Mutations in a minibinder against Rhizoctonia solani FabG

The target was the 3-oxoacyl-[acyl-carrier-protein] reductase FabG from Rhizoctonia solani.

Target sequence: MTRVAIITGAGRGIGETVAYKLSSDGVDVALADLPNKQDTLEQIVKAIEAKGRKAIALSCDVSKEDEVKDMVKTTVDTFGGLDIMVANAGIMGYAPILELSDEMLDRFITVNLKGVLYCYRAAAAQMIKQGRGGRIIGASSIYGIQGAINATGYCISKFGVRALTQTAALEWGQHNITVNAYAPGFIDTPLAAESGGGSHGENFLPLLHNCGLKRIGQPEEVASMVGFLASEGASYVTGGLTFAEVAS

Starting binder sequence: MDDDEINPALSNMEVPREALEKFLKHLKEYVRNHPEDAKYFKLLIEVLEELLSSGKLTMKKVRETVRARLGPENYSFVKGTIRRYILLR

A model of the two together, with the target as the first chain:
Amino acid sequence: MTRVAIITGAGRGIGETVAYKLSSDGVDVALADLPNKQDTLEQIVKAIEAKGRKAIALSCDVSKEDEVKDMVKTTVDTFGGLDIMVANAGIMGYAPILELSDEMLDRFITVNLKGVLYCYRAAAAQMIKQGRGGRIIGASSIYGIQGAINATGYCISKFGVRALTQTAALEWGQHNITVNAYAPGFIDTPLAAESGGGSHGENFLPLLHNCGLKRIGQPEEVASMVGFLASEGASYVTGGLTFAEVAS
Amino acid sequence: MDDDEINPALSNMEVPREALEKFLKHLKEYVRNHPEDAKYFKLLIEVLEELLSSGKLTMKKVRETVRARLGPENYSFVKGTIRRYILLR
């Protein structure tokens, strides 16, 4: 039976690379992003289909739970089920604490934390109904294990993903569902470039020392980790014990 | 701070070697089946082998070795795998 995945934030960067990785591993993929990314998603779908694999593009704002539920329903209607949820969609931004507005903080919480929660529970509800287990994988960050100057809202949201992942792993292990999150450092992506990192994240090089990191990572490295977490042999790996908890 | 750094009982907890052996076996099988990914797991495999060759194996030893060789993200990954084996067995 061909396994089915949803990847949110699939229009670029880590999410796009994860989509290619899972597809190359034989998984049928539903690629989700905001409405303004749909042309890009269709290009990725065409690339996957050119290799003889199945994919669909979906519009979903993960901050809206009804849209997340619709995304899961459409995936199930199209592919017959759901086996892997990669809740990768997120936003990044910087402000000193004294200048961080309530609105900006709410945005980090709504997208990066509530959006992941919505994906987790919609996926779990479907996987429990199916009765064959599953893989749920969320996006935390190195800033989900340590604070950083000017990153309070982002850090709060990514620490929250870690807590959510631990709780979900404990609650859903009885259903043979693993729940993990990946905690990338500084990755060479369009998001990093737009966040002041430079074309390949090079402006983040001074920050690596403060975080205990050795280099700027590549999206393929993250995608390989996600591929492993999603693999059938990874049934022992669940984030109830957490990951990337210490760096100082 | 990590919970095993705050709690001495967790930090000093002996890791069953079987947890790492099983993890290592599955990693090697995964890499064998996905050779394009091998470079991303090579160092992790080497560190797990180093840990298995050592004497008494505690969470502190795993933490210090993995953080030094692989960075904090990979320690969390290894810790999660070990704790699932220990807590669910």
């Amino acid at each position: 039976m061909t396994r089915v995945a949803i990847i949110t934030g699939a229009g670029r960067g880590i999410g796009e690379t994860v989509a290619y990785k899972l597809s190359s591993d034989g998984v049928d993929v539903a690629l989700a992003d905001l409405p303004n990314k749909q042309d890009t998603l269709e290009q990725i779908v065409k690339a996957i289909e050119a290799k003889g694999r199945k994919a669909i593009a979906l519009s979903c704002d993960v901050s809206k739970e009804d849209e997340v539920k619709d995304m899961v329903k459409t995936t199930v209607d199209t592919f017959g089920g759901l086996d892997i949820m990669v809740a990768n969609a997120g936003i990044m931004g910087y402000a000193p604490i004294l200048e961080l507005s309530d609105e900006m903080l709410d945005r980090f919480i709504t997208v990066n934390l509530k959006g992941v929660l919505y994906c987790y529970r919609a996926a779990a509800a479907q996987m429990i109904k199916q009765g064959r287990g599953g893989r749920i994988i969320g996006a935390s960050s190195i800033y989900g294990i340590q604070g950083a100057i000017n990153a309070t809202g982002y850090c709060i949201s990514k620490f929250g993903v870690r807590a959510l992942t631990q709780t979900a792993a404990l609650e859903w292990g009885q259903h043979n569902i693993t729940v993990n999150a990946y905690a990338p450092g500084f990755i060479d992506t369009p998001l990093a470039a737009e966040s002041g990192g430079g074309s390949h994240g090079e402006n983040f090089l001074p920050l690596l020392h403060n975080c205990g990191l050795k280099r700027i990572g590549q999206p393929e490295e993250v995608a390989s980790m996600v591929g492993f977490l999603a693999s059938e042999g990874a049934s022992y790996v669940t984030g109830g014990l957490t990951f990337a908890e210490v760096a100082s | 701070m990590d919970d095993d750094e705050i709690n001495p009982a967790l930090s000093n907890m002996e890791v069953p070697r079987e947890a790492l052996e099983k993890f290592l076996k599955h990693l090697k099988e995964y890499v064998r089946n996905h050779p394009e990914d091998a470079k991303y797991f090579k160092l992790l495999i080497e560190v797990l082998e180093e840990l298995l060759s050592s004497g008494k194996l505690t969470m502190k030893k795993v933490r210090e070795t993995v953080r030094a060789r692989l960075g904090p993200e990979n320690y969390s990954f290894v810790k999660g795998t070990i704790r699932r084996y220990i807590l669910l067995r």

All structures and binding effects described here, however plausible, were computed rather than measured.

The first variant carried D37E, in helix 3 of the starting binder, which had no reliable pose from which to read contacts. Predicted binding was essentially unchanged, and the start remained the incumbent. Glu37 formed a salt bridge with target Lys21 and a hydrogen bond with Ser224, but also lay near the like charge of Asp25.

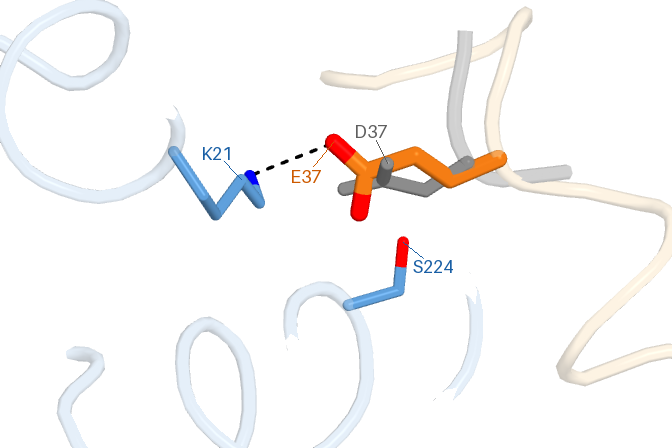
D37E near target Lys21 and Ser224, with the old side chain in gray, the new one in orange and target residues in blue. Only one of the repeated predictions is pictured each time, with dashes for its possible hydrogen bonds; a bond that most other predictions lack is treated as absent in the text.

R83Y replaced an arginine in binder helix 5 whose contacts were likewise unknown. The mutation was predicted to weaken binding and was dropped. This variant could not be placed reliably either, leaving the loss unexplained.

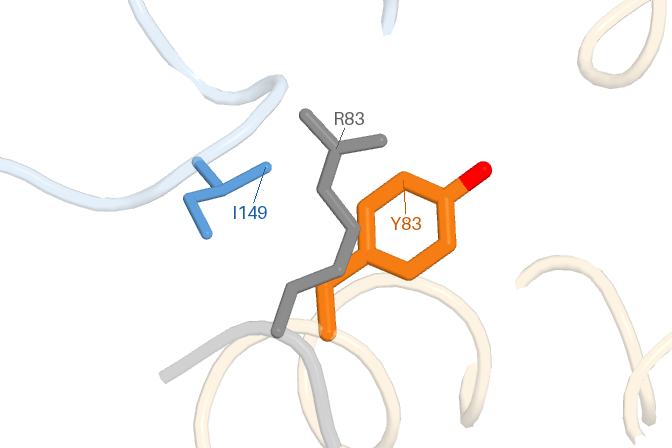
R83Y near target Ile149, with the old binder laid onto the new pose.

L44W/R84N changed a leucine in helix 3 and an arginine in helix 5, neither with established contacts. The variant was a better predicted binder and became the incumbent. Trp44 rested against target Met225, while Asn84 hydrogen-bonded to the target backbone at Tyr236 and Thr238. Added nonpolar bulk and a shorter polar side chain may both have helped, but this variant could not separate their effects.

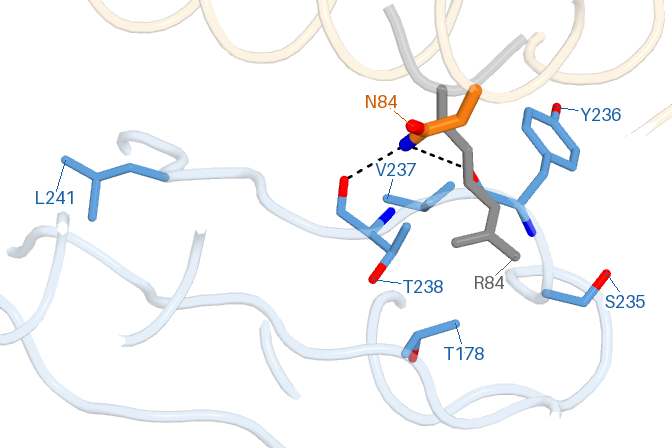
R84N among target Thr178, Ser235, Tyr236, Val237, Thr238 and Leu241.

D37Y replaced an aspartate that now made a salt bridge with target Lys21 and a hydrogen bond with Ser224. It was predicted to weaken binding greatly and was rejected. No dependable pose remained, probably because a bulky, neutral ring could not stand in for the carboxylate.

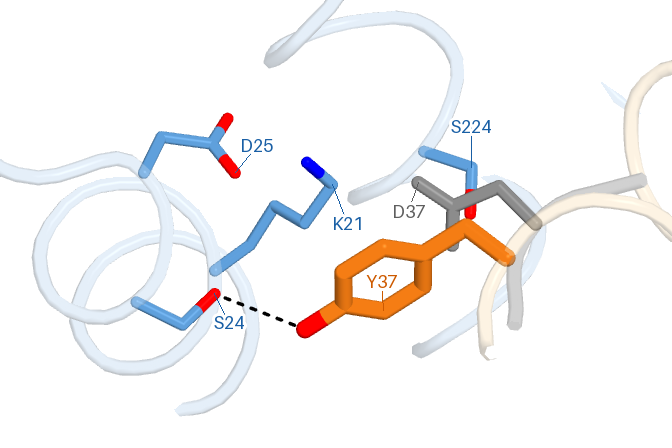
D37Y near target Lys21, Ser24, Asp25 and Ser224.

D37Q put an amide in place of the same partner of target Lys21 and Ser224. The result was a much poorer predicted binder, also rejected, whose placement was uncertain. Glutamine can still form hydrogen bonds, so the missing negative charge was the likely cause.

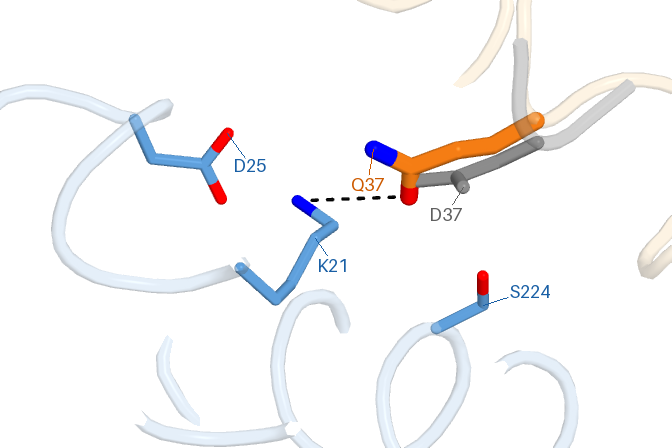
D37Q near target Lys21, Asp25 and Ser224.

R69P altered a helix 4 arginine that only grazed target Ala247. Predicted binding stayed about level, and the incumbent was retained. Pro69 had no persistent target contact. Binder Asn84 gained packing against target Thr238 but lost its hydrogen bond to Tyr236, and binder Leu43 left target Ala247. Position 69 appeared to contribute little.

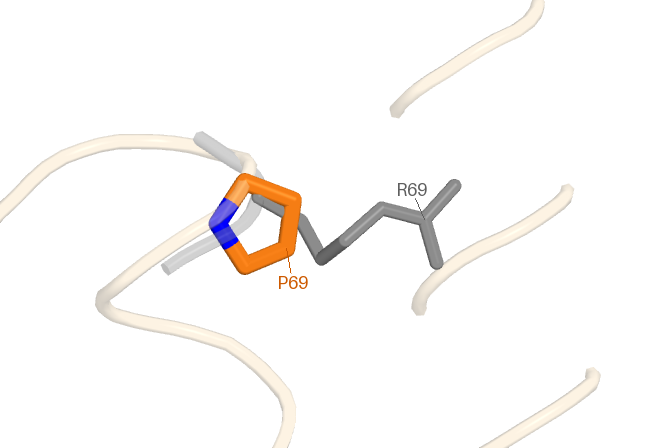
R69P, with no target residue close enough to be drawn.

L88I exchanged a helix 5 leucine lying against target Tyr236 for its isomer. It made no appreciable difference to predicted binding and was not kept. Ile88 only brushed Tyr236, and binder Asn84 lost its hydrogen bond to that residue. A new contact between binder Glu73 and target Phe243 may have compensated.

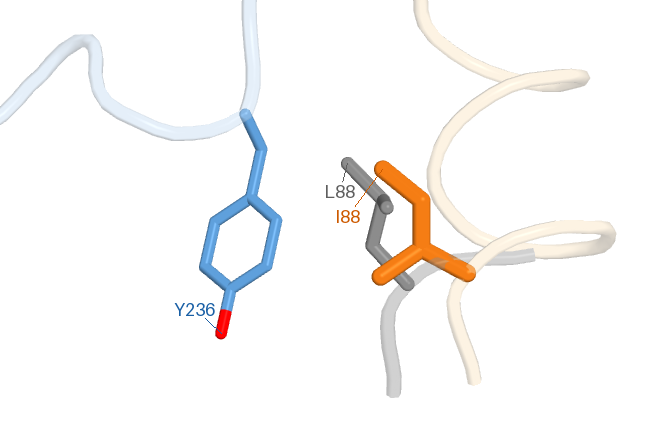
L88I beside target Tyr236.

S76G/F77L changed neighbours in helix 5. Ser76 had scarcely reached target Arg162, whereas Phe77 sat against target Leu229, Val237, Gly240 and Thr242. The variant was a comparable predicted binder, so the incumbent stood. Leu77 kept those partners and added a backbone hydrogen bond with target Leu241, while Gly76 lightly touched Gly240 and Leu241. Contacts elsewhere were both gained and lost. The largely nonpolar patch seemed able to accept another hydrophobic side chain.

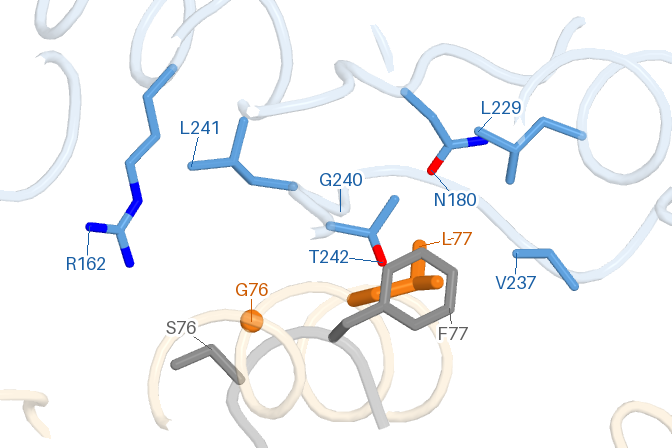
S76G/F77L among target Arg162, Leu229, Val237, Gly240, Leu241 and Thr242.

F23S/Y30F altered two aromatics in helix 2. Phe23 had packed against target Phe228 and made a backbone hydrogen bond to Tyr236. Tyr30 had hydrogen-bonded to target Lys21 and covered Gly227, Phe228 and Ser231. Together the mutations were predicted to weaken binding, and both were dropped. The pose became uncertain, which could reflect loss of the Phe23 ring, the Tyr30 hydroxyl or both.

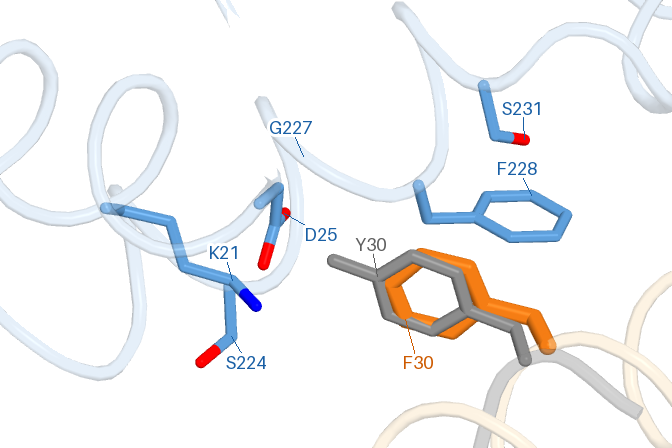
Y30F near target Lys21, Gly227, Phe228 and Ser231.

D37L/Y40R replaced the aspartate paired with target Lys21 and a helix 3 tyrosine lying against target Glu220, Glu221 and Ser224. This was a far poorer predicted binder, with no trustworthy pose, and it was discarded. Although arginine might have complemented the glutamates, losing the charge at position 37 again offered a likely explanation. The effect of Y40R alone remained unknown.

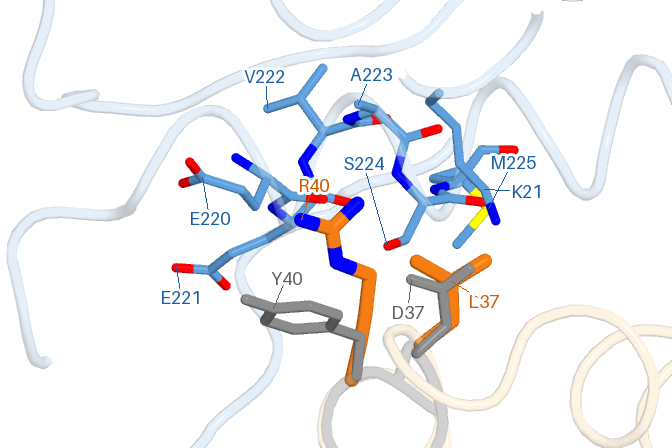
D37L/Y40R laid onto the earlier design's pose, near target Lys21, Glu220, Glu221 and Ser224.

H26I/H34W removed two histidines. His26, in helix 2, had contacted target Phe228 and Gly233 and hydrogen-bonded to Ser231, while His34, in a loop, had hydrogen-bonded to target Asp25. The pair was predicted to weaken binding sharply and was not adopted. The binder could no longer be placed with confidence. Lost hydrogen bonds or crowding at either position may have been responsible.

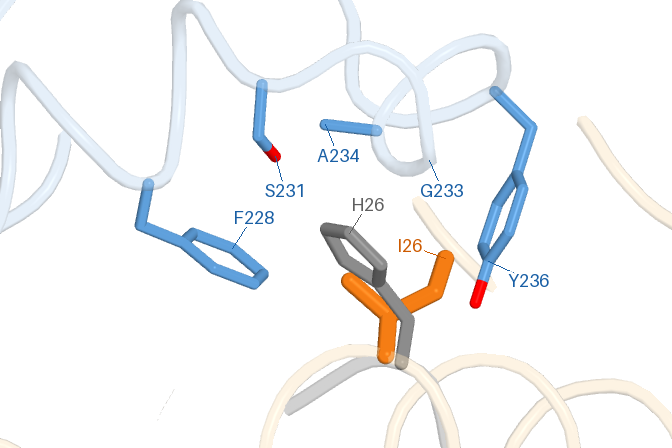
H26I laid onto the earlier design's pose, near target Phe228, Ser231, Gly233, Ala234 and Tyr236.

D37E was next made in the L44W/R84N background, where Asp37 engaged target Lys21 and Ser224. Here it was predicted to strengthen binding, and it was carried forward. Glu37 preserved the salt bridge and hydrogen bond and also packed against Lys21, though close to target Asp25. Binder Glu73, Asn84 and Leu87 gained contacts with target Phe243, Thr238 and Leu170, respectively. Binder Glu36 lost both its salt bridge to Lys21 and its unfavorable proximity to Asp25, and binder His34 stopped packing against Asp25. The longer acid may have allowed better seating, a benefit apparently dependent on the earlier mutations.

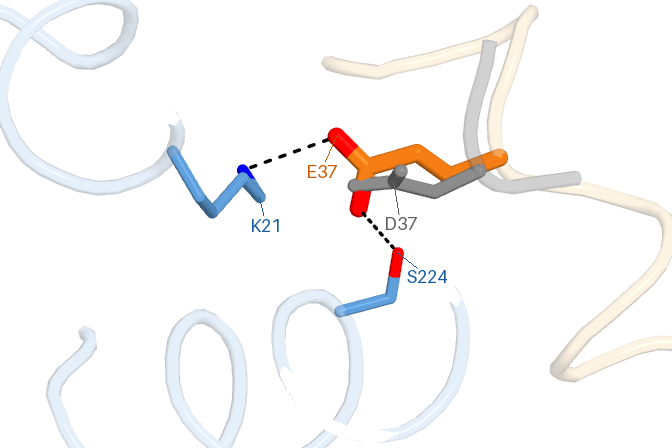
D37E near target Lys21 and Ser224.

W44V shrank the helix 3 tryptophan, which made only glancing contact with target Met225, Thr242 and Val246. The variant was a much poorer predicted binder, lacked a reliable pose and was rejected. Such light contacts did not explain so large a loss. The ring may have supported the binder's own packing, or valine may have suited the helix poorly.

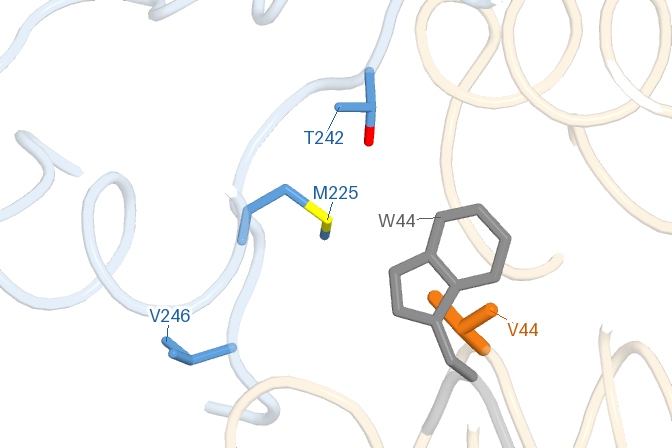
W44V near target Met225, Thr242 and Val246.

Y30I replaced the tyrosine that hydrogen-bonded to target Lys21 and lay over Gly227, Phe228 and Ser231. Binding was predicted to weaken severely, and the incumbent stayed. No convincing pose was obtained. Isoleucine offers neither a flat ring nor a hydroxyl, and the milder loss with F23S/Y30F was consistent with a role for the ring.

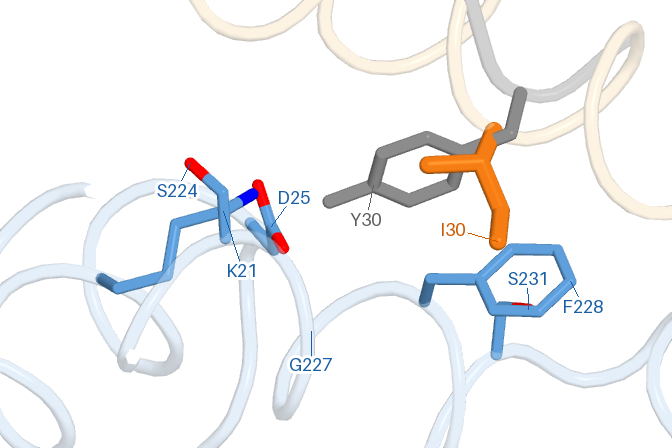
Y30I laid onto the earlier design's pose, near target Lys21, Gly227, Phe228 and Ser231.

H26G removed a side chain that contacted target Phe228, Gly233 and Ala234 and hydrogen-bonded to Ser231 and the Ala234 backbone. The mutation was predicted to strengthen binding greatly, and this variant became the incumbent. Gly26 only skimmed Phe228 and Gly233, and binder Glu73 lost its contact with target Phe243, so the contacts did not account for the gain. Glycine may have relieved crowding between helix 2 and the target, which the isoleucine in H26I/H34W would probably not have done.

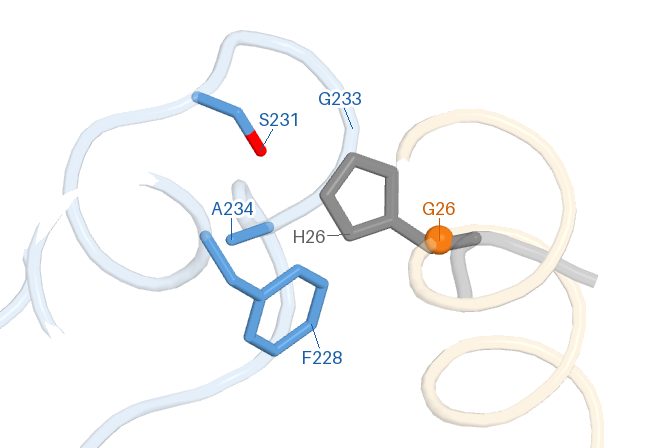
H26G near target Phe228, Ser231, Gly233 and Ala234.

N74S shortened a helix 5 asparagine that touched target Ala244 and hydrogen-bonded to its backbone. It gave a poorer predicted binder and was dropped. Ser74 made only marginal contact with target Phe243 and Val246. Binder Glu73, Tyr85 and Leu88 gained contacts with target Phe243, Tyr236 and Gly173, respectively, but these apparently did not make up for the lost hydrogen bond.

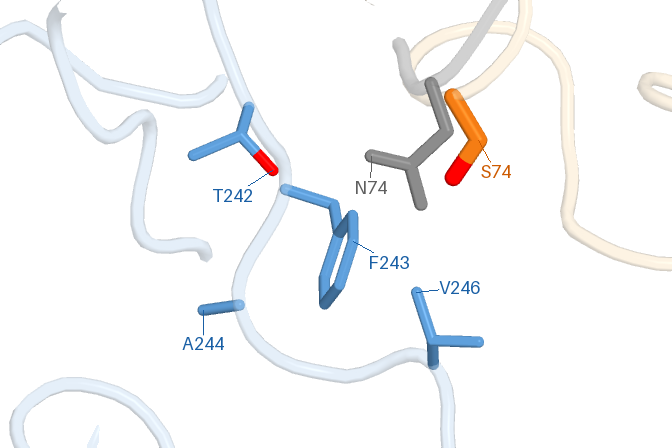
N74S near target Thr242, Phe243, Ala244 and Val246.

The best design overall carried H26G/D37E/L44W/R84N. It was a far better predicted binder than the start and had a confidently modelled interface.

Final binder sequence: MDDDEINPALSNMEVPREALEKFLKGLKEYVRNHPEEAKYFKLWIEVLEELLSSGKLTMKKVRETVRARLGPENYSFVKGTIRNYILLR

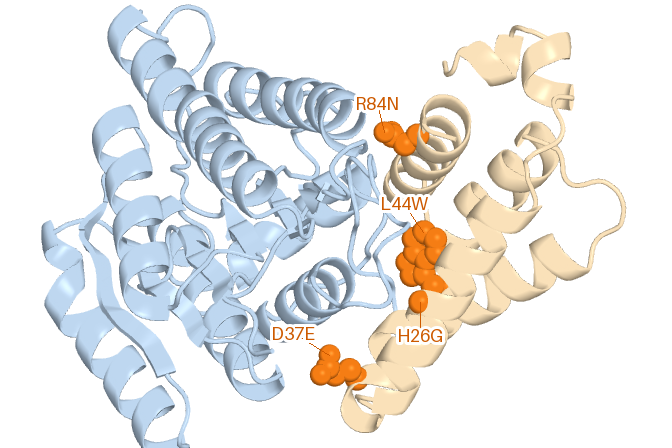
The final complex, with the target in pale blue, the binder in pale orange and side chains that differ from the start as orange spheres.

The predictions favored a binder that covered the target's nonpolar surface with hydrophobic side chains. Binder Phe23, Leu27, Tyr30 and Phe41 gathered around target Phe228, and binder Leu87 and Leu88 met target Leu170. Binder Phe77 occupied the patch at target Leu229 and Val237, where leucine was also tolerated alongside S76G. The favored polar contacts came from an acid at position 37, preferably glutamate once L44W/R84N was present, facing target Lys21 and Ser224, from tyrosine at 30, also reaching Lys21, and from asparagine at 74, bonded to the backbone of target Ala244.

The predictions also favored glycine at binder position 26 and tryptophan at 44, while Asn84, against target Thr238, was never tested alone. The mutations tried at 69 and 88 mattered little. The changes to avoid, on this computed evidence, were a neutral residue at 37, isoleucine at 30, valine at 44, serine at 74 and tyrosine at 83, along with the pairs F23S/Y30F and H26I/H34W.